# Reading a Nanobody Interface on a YdhG-like Domain

The target is a YdhG-like domain-containing protein from the FCB group of bacteria: MKKTNSKPGLKKGAPPKDVDAYLASVPPDMRAVLQKLRNTIKSAAPQAEEVISYQMPAYKYKGVLVYFAAFKNHCSLFPASKSILKIFENELKRFEASGATIHFTVEQPLPATLVRKIVKARIKQNEERHKK

The starting design, a nanobody numbered sequentially along its chain: QVQLAESGGGLVQPGGSLRLSCSASGGISSILTVGWYRQAPGKQRELVASIYLGLYGTTNYADSVKGRFTISRDNVEKRVYLEMNNLKPEDTAVYYCNAKLLFSEYWGQGTQVTVSS

The two are predicted to dock like this:
């Protein structure tokens, strides 16, 4: 028998299998903010598939809509489109936003209304890309 | 635009150590993965080590460097390091920092590492 001593439950850096596991592994204050973000995304895109991609939560409907992630000192929403940052540049003035990345924190979360607008704009962009 | 700069290369005897540093400017908070690649003369560029910058910090290493090299990050200075220990002549190459964002990829200019008696 080759049963060896294994450390209980500790796999630093192991990617989560789903978004529930992802959220369970983040600090509680970030978890609350990201759970609210998750709920807003799902409400705005009820047909989107929720998966883990690039080791972070991702939402797909006719292509990727958005990702989000926790980092050590901030969180990010990735709208998967550079044009989103331009379309919403006035609403994003209070947030660090560059490339296709929007940063936020537990202390300054993204407003649900803005997240909903971003997701719906991404849906429209993906639908237009699939018109043939 | 992300701009990458490597430092810490040089000439070292077999068994020696070096620490490479990769610093980034521009849209650095958009970077998802940082990697070190190397290219020896006449060979293809190969992955040496990579680190995912999200909360989990997943790392990967080429088999040839496992146990000798360690990739790490400094959250305060926003740098990524490659600690190279027990260096061998086979580790001689130009080492490149690579940053992967969601839609783009950036490379540094490279730093020469030479392991020779």
């Amino acid at each position: 028998m080759k049963k060896t001593n294994s450390k209980p439950g500790l796999k630093k850096g192991a990617p989560p299998k789903d978004v529930d596991a992802y959220l369970a592994s983040v600090p509680p204050d970030m978890r609350a903010v990201l759970q609210k973000l998750r709920n807003t995304i799902k409400s705005a895109a009820p047909q989107a598939e929720e998966v883990i991609s690039y080791q972070m939560p991702a939402y797909k409907y006719k292509g990727v809509l958005v990702y989000f992630a926790a980092f050590k000192n901030h969180c990010s929403l990735f709208p998967a489109s550079k044009s989103i940052l331009k379309i919403f540049e006035n609403e994003l003035k209070r947030f660090e936003a560059s490339g296709a990345t929007i940063h936020f924190t537990v202390e300054q979360p993204l407003p649900a209304t803005l997240v909903r607008k971003i997701v719906k704009a991404r849906i429209k962009q993906n639908e237009e890309r699939h018109k043939k | 635009q992300v701009q990458l700069a490597e430092s810490g290369g040089g000439l070292v005897q077999p068994g020696g150590s070096l620490r490479l540093s990769c610093s980034a400017s521009g849209g650095i908070s958009s970077i998802l993965t940082v990697g070190w690649y190397r290219q020896a003369p006449g060979k293809q560029r190969e992955l040496v080590a990579s680190i995912y910058l999200g909360l989990y910090g997943t790392t990967n290493y080429a088999d040839s460097v496992k146990g000798r090299f360690t990739i790490s990050r400094d959250n305060v200075e926003k740098r990524v390091y490659l600690e190279m220990n027990n260096l061998k002549p086979e580790d001689t190459a130009v080492y490149y920092c690579n940053a992967k964002l969601l839609f783009s990829e950036y490379w540094g200019q490279g730093t020469q590492v030479t392991v020779s008696s």

Structures and binding outcomes alike are computed, with outcomes predicted by scoring modelled interfaces; nothing here is measured.

## Step 1

The template is the starting design. Give me a call on L55Y + Y56F + L102W: keep, cut, or indifferent?

**Prediction:** Indifferent; binding is predicted to stay about flat, so the template is unchanged. In CDR2, L55 packs on target V26 and A70 and shares a backbone-to-backbone hydrogen bond with A70. Y55 keeps all that and adds P27 and F71. F56 still packs on P16, Y22 and S25 but loses tyrosine's hydrogen bond to S25. In CDR3, W102 swaps L102's contact with Y54 for one with M56, holding Y67 and F78. Gains and losses may simply offset, since all three new side chains remain largely hydrophobic.

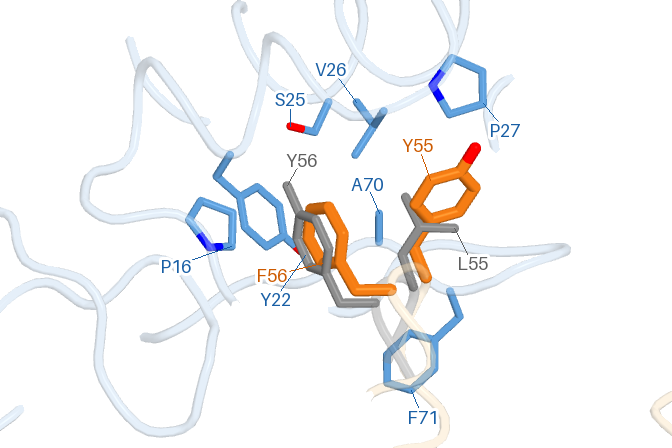
Close-up of L55Y and Y56F, old side chains gray, new ones orange, with target residues including S25, A70 and F71 in blue. Only one of the repeated predictions is pictured each time, with dashes for its possible hydrogen bonds; a bond that most other predictions lack is treated as absent in the text.

## Step 2

What's L53Y + L102R likely to do to binding?

**Prediction:** Likely diminish it; the template stands. L102 in CDR3 sits against target Y54, Y67 and F78, a largely aromatic patch, while L53 in CDR2 only grazes F71. With both changes, the model no longer places either residue reliably. A plausible reason is that arginine brings a positive charge to a spot where leucine offered plain hydrophobic surface. L53Y may contribute too, as the pair is not separated.

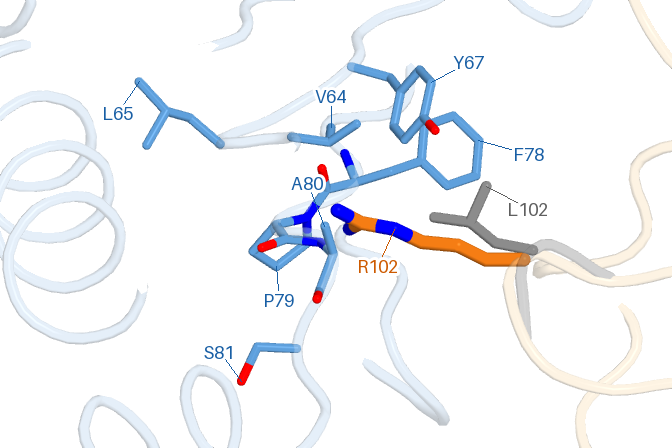
Close-up of L102R, laid onto the earlier design's pose, with target residues including Y67 and F78.

## Step 3

Good or bad for binding: L53Y + Y56F + L102D?

**Prediction:** Bad; weaker binding is predicted, and the template is kept. Again L102 leaves its place against target Y54, Y67 and F78, this time for a negatively charged aspartate. Y56, which packs on P16, Y22 and S25 and hydrogen-bonds to S25, becomes phenylalanine, and L53 becomes tyrosine. None of the three new residues gets a dependable position. Charge beside aromatic rings is the likeliest problem, though the blame cannot be assigned to one change.

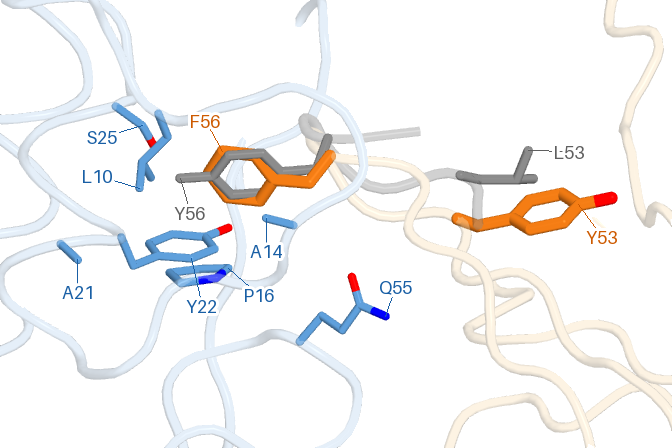
Close-up of L53Y and Y56F, with target residues including P16, Y22, S25 and Q55.

## Step 4

Is S30P + T58M expected to increase the affinity of the binder for the target?

**Prediction:** No; a decrease is expected, and the template remains. S30 in CDR1 hydrogen-bonds to target T101, and T58 in CDR2 hydrogen-bonds to Q55. The model gives neither replacement a trustworthy position. One inference is that the design misses those polar contacts: proline and methionine both lack the side-chain hydroxyl that serine and threonine carry. Which loss matters more is unknown.

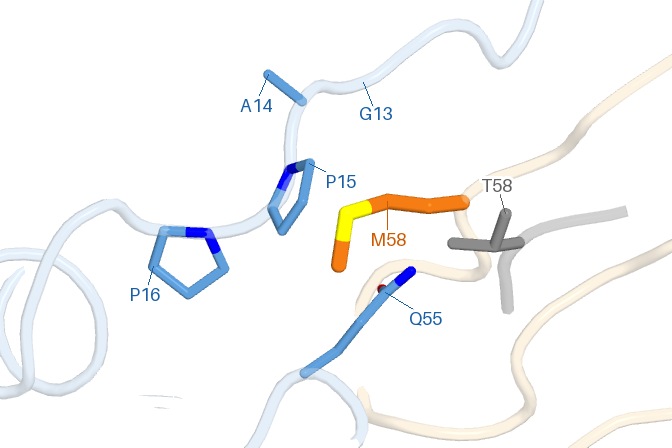
Close-up of T58M, with target residues including P15, P16 and Q55.

## Step 5

Give me a call on S30H + Y56F + F103Y: keep, cut, or indifferent?

**Prediction:** Cut; binding is predicted to worsen, and the template stays put. S30 hydrogen-bonds to target T101, Y56 packs on P16, Y22 and S25, and F103 in CDR3 lies against A80, S81 and A100. All three replacements are modelled without a clear position. Histidine is much bulkier than serine, which may upset the fit near T101, but that is a guess: the contacts do not settle which change does the harm.

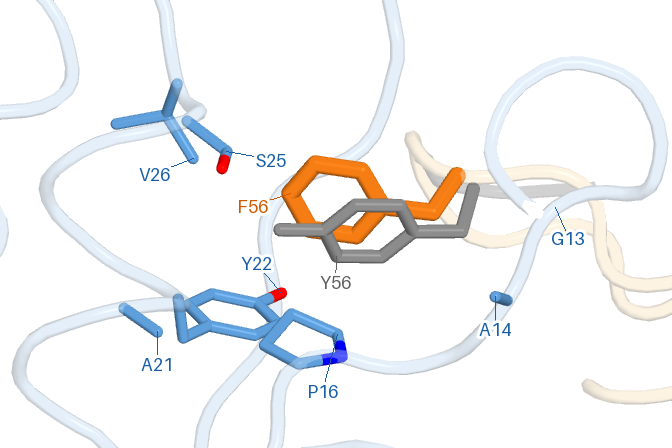
Close-up of Y56F, with target residues including P16, Y22 and S25.

## Step 6

What's L32I + G54I + L55V likely to do to binding?

**Prediction:** Likely enhance it; all three changes are carried into the template. In CDR2, G54 has only slight contact with target A70 and F71, whereas I54 packs on Q55 and F71. V55 keeps the backbone hydrogen bond with A70 and packs on A70 and F71, giving up V26. In CDR1, I32 holds F78 but drops M56. The whole pose shifts: Y52 now reaches Y54, T58 gains P15 and a backbone hydrogen bond to Q55, and Y56 loses its hydrogen bond to S25. Added hydrophobic surface at position 54 is a plausible contributor, not a proven one.

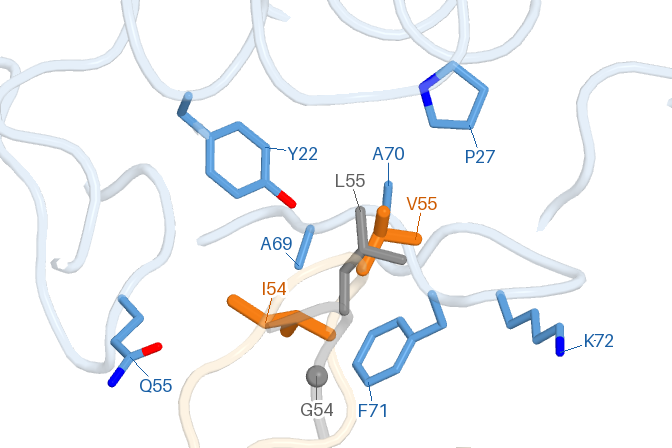
Close-up of G54I and L55V, with target residues including Q55, A70 and F71.

## Step 7

Good or bad for binding: S29L + I54L + F103I?

**Prediction:** Bad; binding is predicted to weaken, so the step 6 template survives. S29 in CDR1 lies lightly near target H74, S76, E96 and H103. I54 packs on Q55 and F71, and F103 on A80 and A100. The variant leaves all three replacements without a firm position. Leucine at 29 puts a greasy side chain in partly polar, charged surroundings, which may be unfavorable; the other two changes could matter as well.

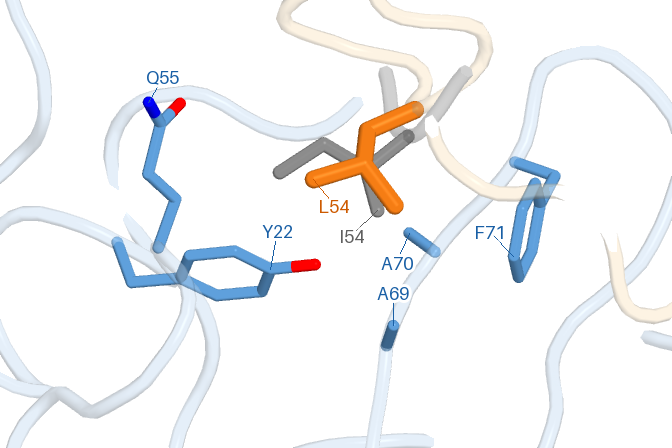
Close-up of I54L, with target residues including Q55, A70 and F71.

## Step 8

Is I54P + V55L + L102I expected to increase the affinity of the binder for the target?

**Prediction:** Yes, an increase is expected, and all three changes join the template. P54 packs on target A69 and F71. L55, restored, touches P27, A70 and F71 and retains the backbone hydrogen bond with A70. I102 keeps L102's contacts with Y54, Y67 and F78. The pose shifts again: the side chain of Y52 gains a hydrogen bond to the backbone of Y54, while T58 loses its contacts with P15 and Q55. Proline's rigidity may help CDR2 hold its shape, but the three changes are not tested apart.

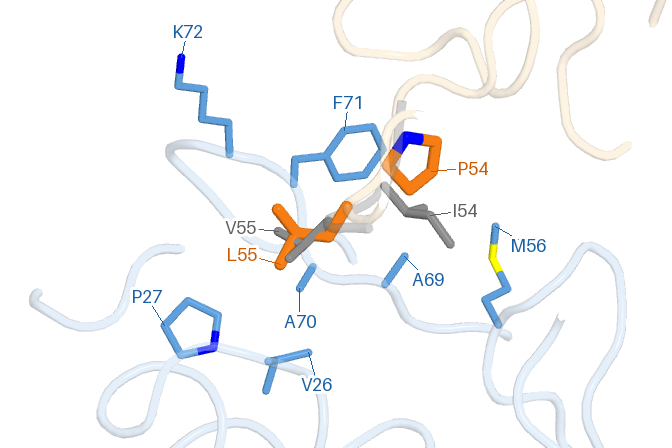
Close-up of I54P and V55L, with target residues including P27, A69, A70 and F71.

## Step 9

Give me a call on Y52A + Y56W: keep, cut, or indifferent?

**Prediction:** Cut; binding is predicted to worsen by a wide margin, and the template is retained. Y52 in CDR2 hydrogen-bonds to the backbone of target Y54 and packs on Q55, while Y56 packs on S25. Neither new residue is positioned convincingly. Alanine has neither the ring nor the hydroxyl of tyrosine, so it cannot replace Y52's side-chain contacts, a likely part of the loss. W56 may add to it.

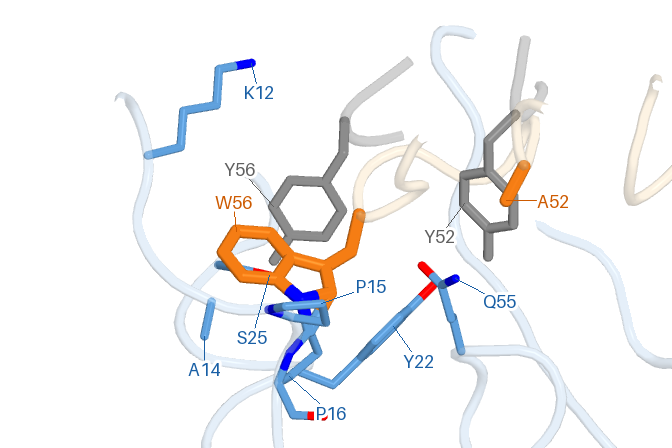
Close-up of Y52A and Y56W, with target residues including P16, S25 and Q55.

## Step 10

What's Y52L + Y56F + I102V likely to do to binding?

**Prediction:** Likely diminish it greatly; the template does not move. Y52 again gives up the side chain that hydrogen-bonds to target Y54's backbone and packs on Q55. Y56 rests on S25, and I102 on Y54, Y67 and F78. The variant's interface is too uncertain to show where any replacement goes. Leucine keeps bulk at 52 but cannot hydrogen-bond through its side chain, which may explain part of the drop.

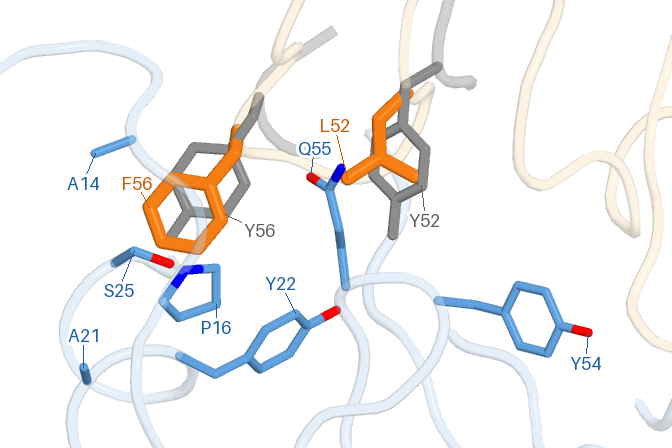
Close-up of Y52L and Y56F, with target residues including Y22, S25, Y54 and Q55.

## Step 11

Good or bad for binding: Y52K + P54D + F103P?

**Prediction:** Bad; a large loss of binding is predicted, and the template holds. Y52 contacts target Y54 and Q55, P54 packs on A69 and F71, and F103 touches A80. None of the replacements is confidently placed. Aspartate swaps a hydrophobic side chain for a charged one beside A69 and F71, a probable mismatch. Lysine at 52 and proline at 103 arrive together with it, so the damage cannot be divided up.

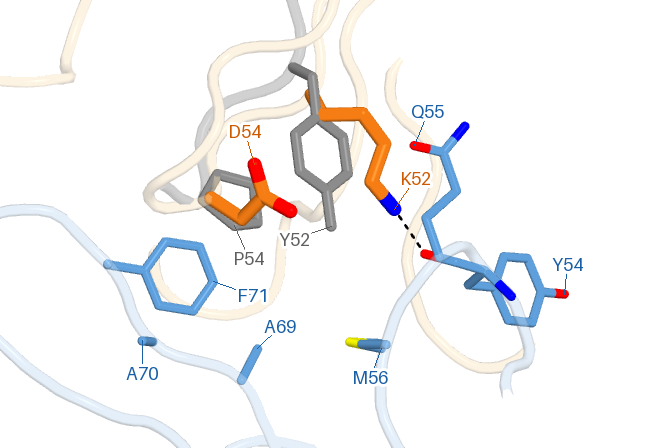
Close-up of Y52K and P54D, with target residues including Y54, Q55, A69 and F71.

## Step 12

Is I31L + L55Y + F103G expected to increase the affinity of the binder for the target?

**Prediction:** No; a decrease is expected, and none of the changes is adopted. I31 in CDR1 has only faint contact with target F71, and L31 is no different. Y55 keeps the backbone hydrogen bond with A70 and packs on S25, V26 and P27, but no longer on A70 or F71. G103 gives up F103's contact with A80, and its backbone hydrogen-bonds to Y54. The pose shifts, and S29 gains a hydrogen bond to S98. Losing hydrophobic contact at 55 may outweigh these gains.

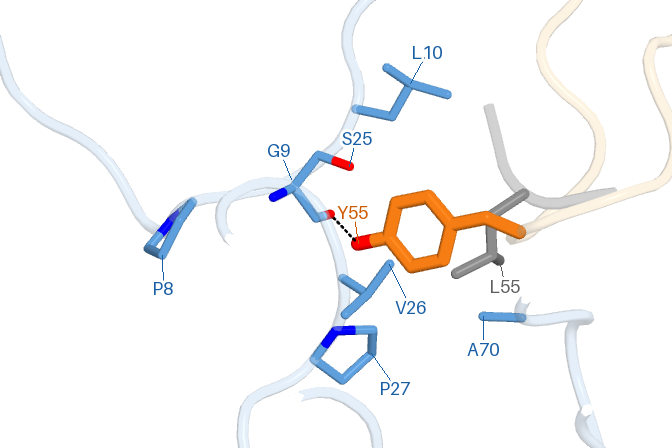
Close-up of L55Y, with target residues including S25, V26, P27 and A70.

## Step 13

Give me a call on I32L + F103G: keep, cut, or indifferent?

**Prediction:** Keep; binding is predicted to improve, and both changes enter the template. I32 packs on target M56 and F78; L32 holds both and adds Y54. G103 trades A80 for a backbone hydrogen bond to Y54. As the pose shifts, S29 gains a hydrogen bond to S98 and S30 one to T101. Leucine's extra hydrophobic contact is a reasonable partial explanation, but the pair is not split.

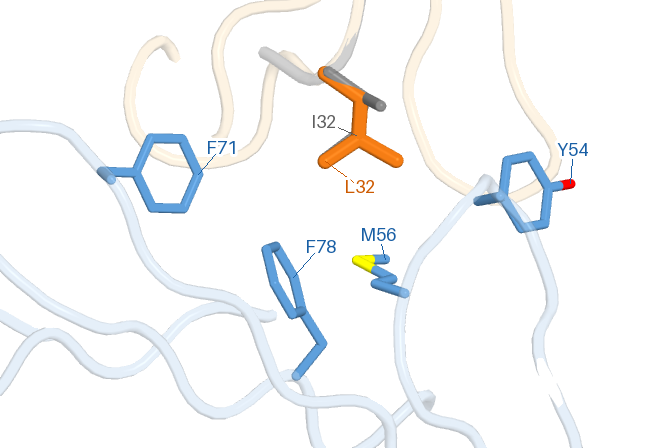
Close-up of I32L, with target residues Y54, M56, F71 and F78.

## Step 14

What's S30R + T58D + I102L likely to do to binding?

**Prediction:** Likely diminish it greatly; the template is untouched. R30 packs on target T101 but loses S30's hydrogen bond to it. T58 has no steady contact, whereas D58 packs on K12 and hydrogen-bonds to the backbone of G13. L102 matches I102's contacts with Y54, M56, Y67 and F78. Framework residue E77 also gains a hydrogen bond to H74. Yet S29 loses S98 and H103, and G103 loses Y54. Those losses may outweigh the new polar contacts, though they hardly account for so large a drop.

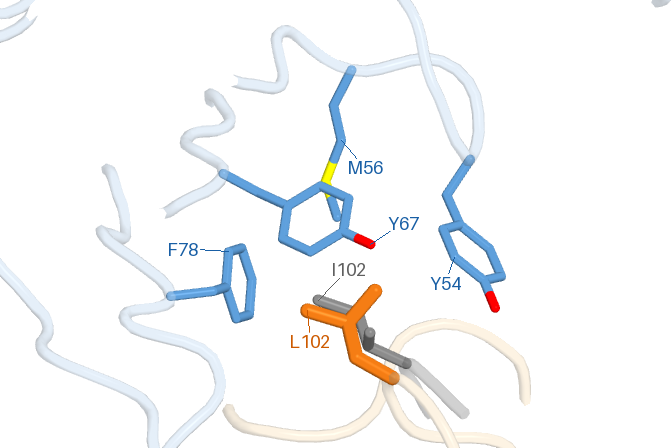
Close-up of I102L, with target residues Y54, M56, Y67 and F78.

## Step 15

Good or bad for binding: I102V + G103D?

**Prediction:** Bad; weaker binding is predicted, and the template persists. I102 packs on target Y54, M56, Y67 and F78. V102 reaches only Y54 and Y67, though its backbone gains a hydrogen bond to Y54. D103 has no steady contact, so G103's backbone hydrogen bond to Y54 disappears. Valine's smaller side chain probably covers less of the hydrophobic patch; the charge at 103 may also hurt.

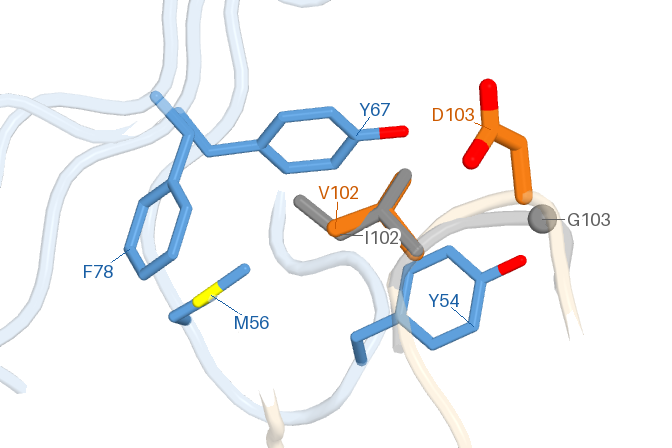
Close-up of I102V and G103D, with target residues Y54, M56, Y67 and F78.

## Step 16

Is S29N + Y52K + G103S expected to increase the affinity of the binder for the target?

**Prediction:** No; a large decrease is expected, and the template stays. S29 hydrogen-bonds to target S98 and packs on H103, Y52 hydrogen-bonds to Y54's backbone and packs on Q55, and G103's backbone hydrogen-bonds to Y54. The model finds no reliable place for the replacements. Lysine lacks tyrosine's aromatic ring, a likely handicap at 52, but the shares of the other two changes stay unknown.

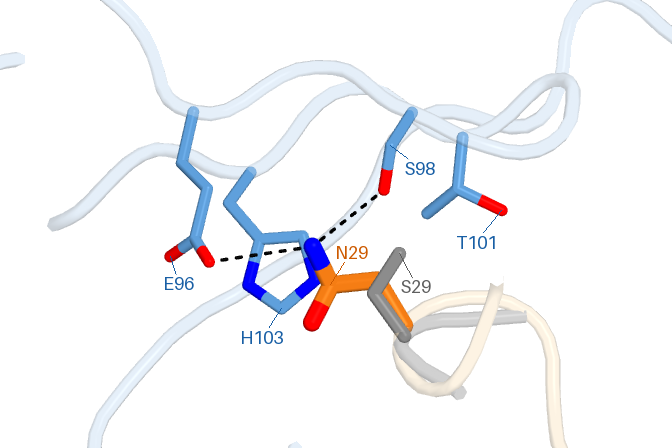
Close-up of S29N, with target residues E96, S98, T101 and H103.

## The final design

The step 13 template is the overall best, and its predicted binding is far better than the starting design's. It differs from the start by G54P + L102I + F103G: QVQLAESGGGLVQPGGSLRLSCSASGGISSILTVGWYRQAPGKQRELVASIYLPLYGTTNYADSVKGRFTISRDNVEKRVYLEMNNLKPEDTAVYYCNAKLIGSEYWGQGTQVTVSS

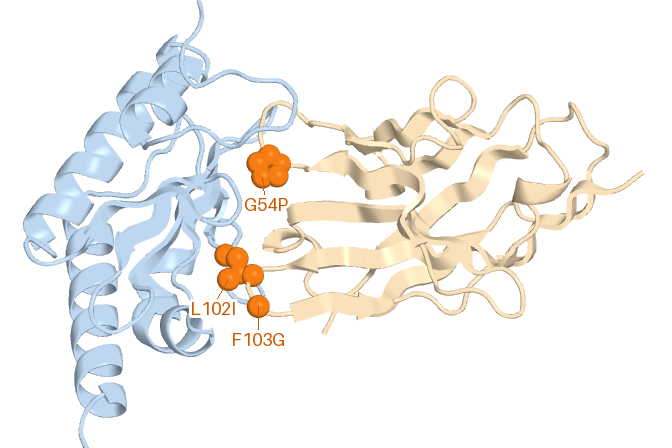
The whole final complex, target pale blue and binder pale orange, with side chains that differ from the start as orange spheres.

## What this target wants from a binder

The predictions favor a hydrophobic core with a few well-placed polar contacts. At 102, a mid-sized aliphatic side chain, isoleucine or leucine, suits target Y54, M56, Y67 and F78. Tryptophan is tolerated in one combination, while designs with arginine, aspartate or valine there all fare worse. Leucine at 32 covers part of the same patch.

In CDR2, keep tyrosine at 52: every design that replaces it is predicted far worse, though always alongside other changes. Proline at 54 and leucine at 55 suit the surface around A70 and F71, and aspartate at 54 looks risky. Tyrosine at 56 is the safer choice, since no replacement there appears in an improved design.

Small serines at 29 and 30 suit the polar contacts with S98 and T101; bulkier substitutes appear only in weaker designs. Glycine at 103 allows a backbone hydrogen bond to Y54, but its benefit is never isolated. Above all, avoid placing charge against the hydrophobic patch.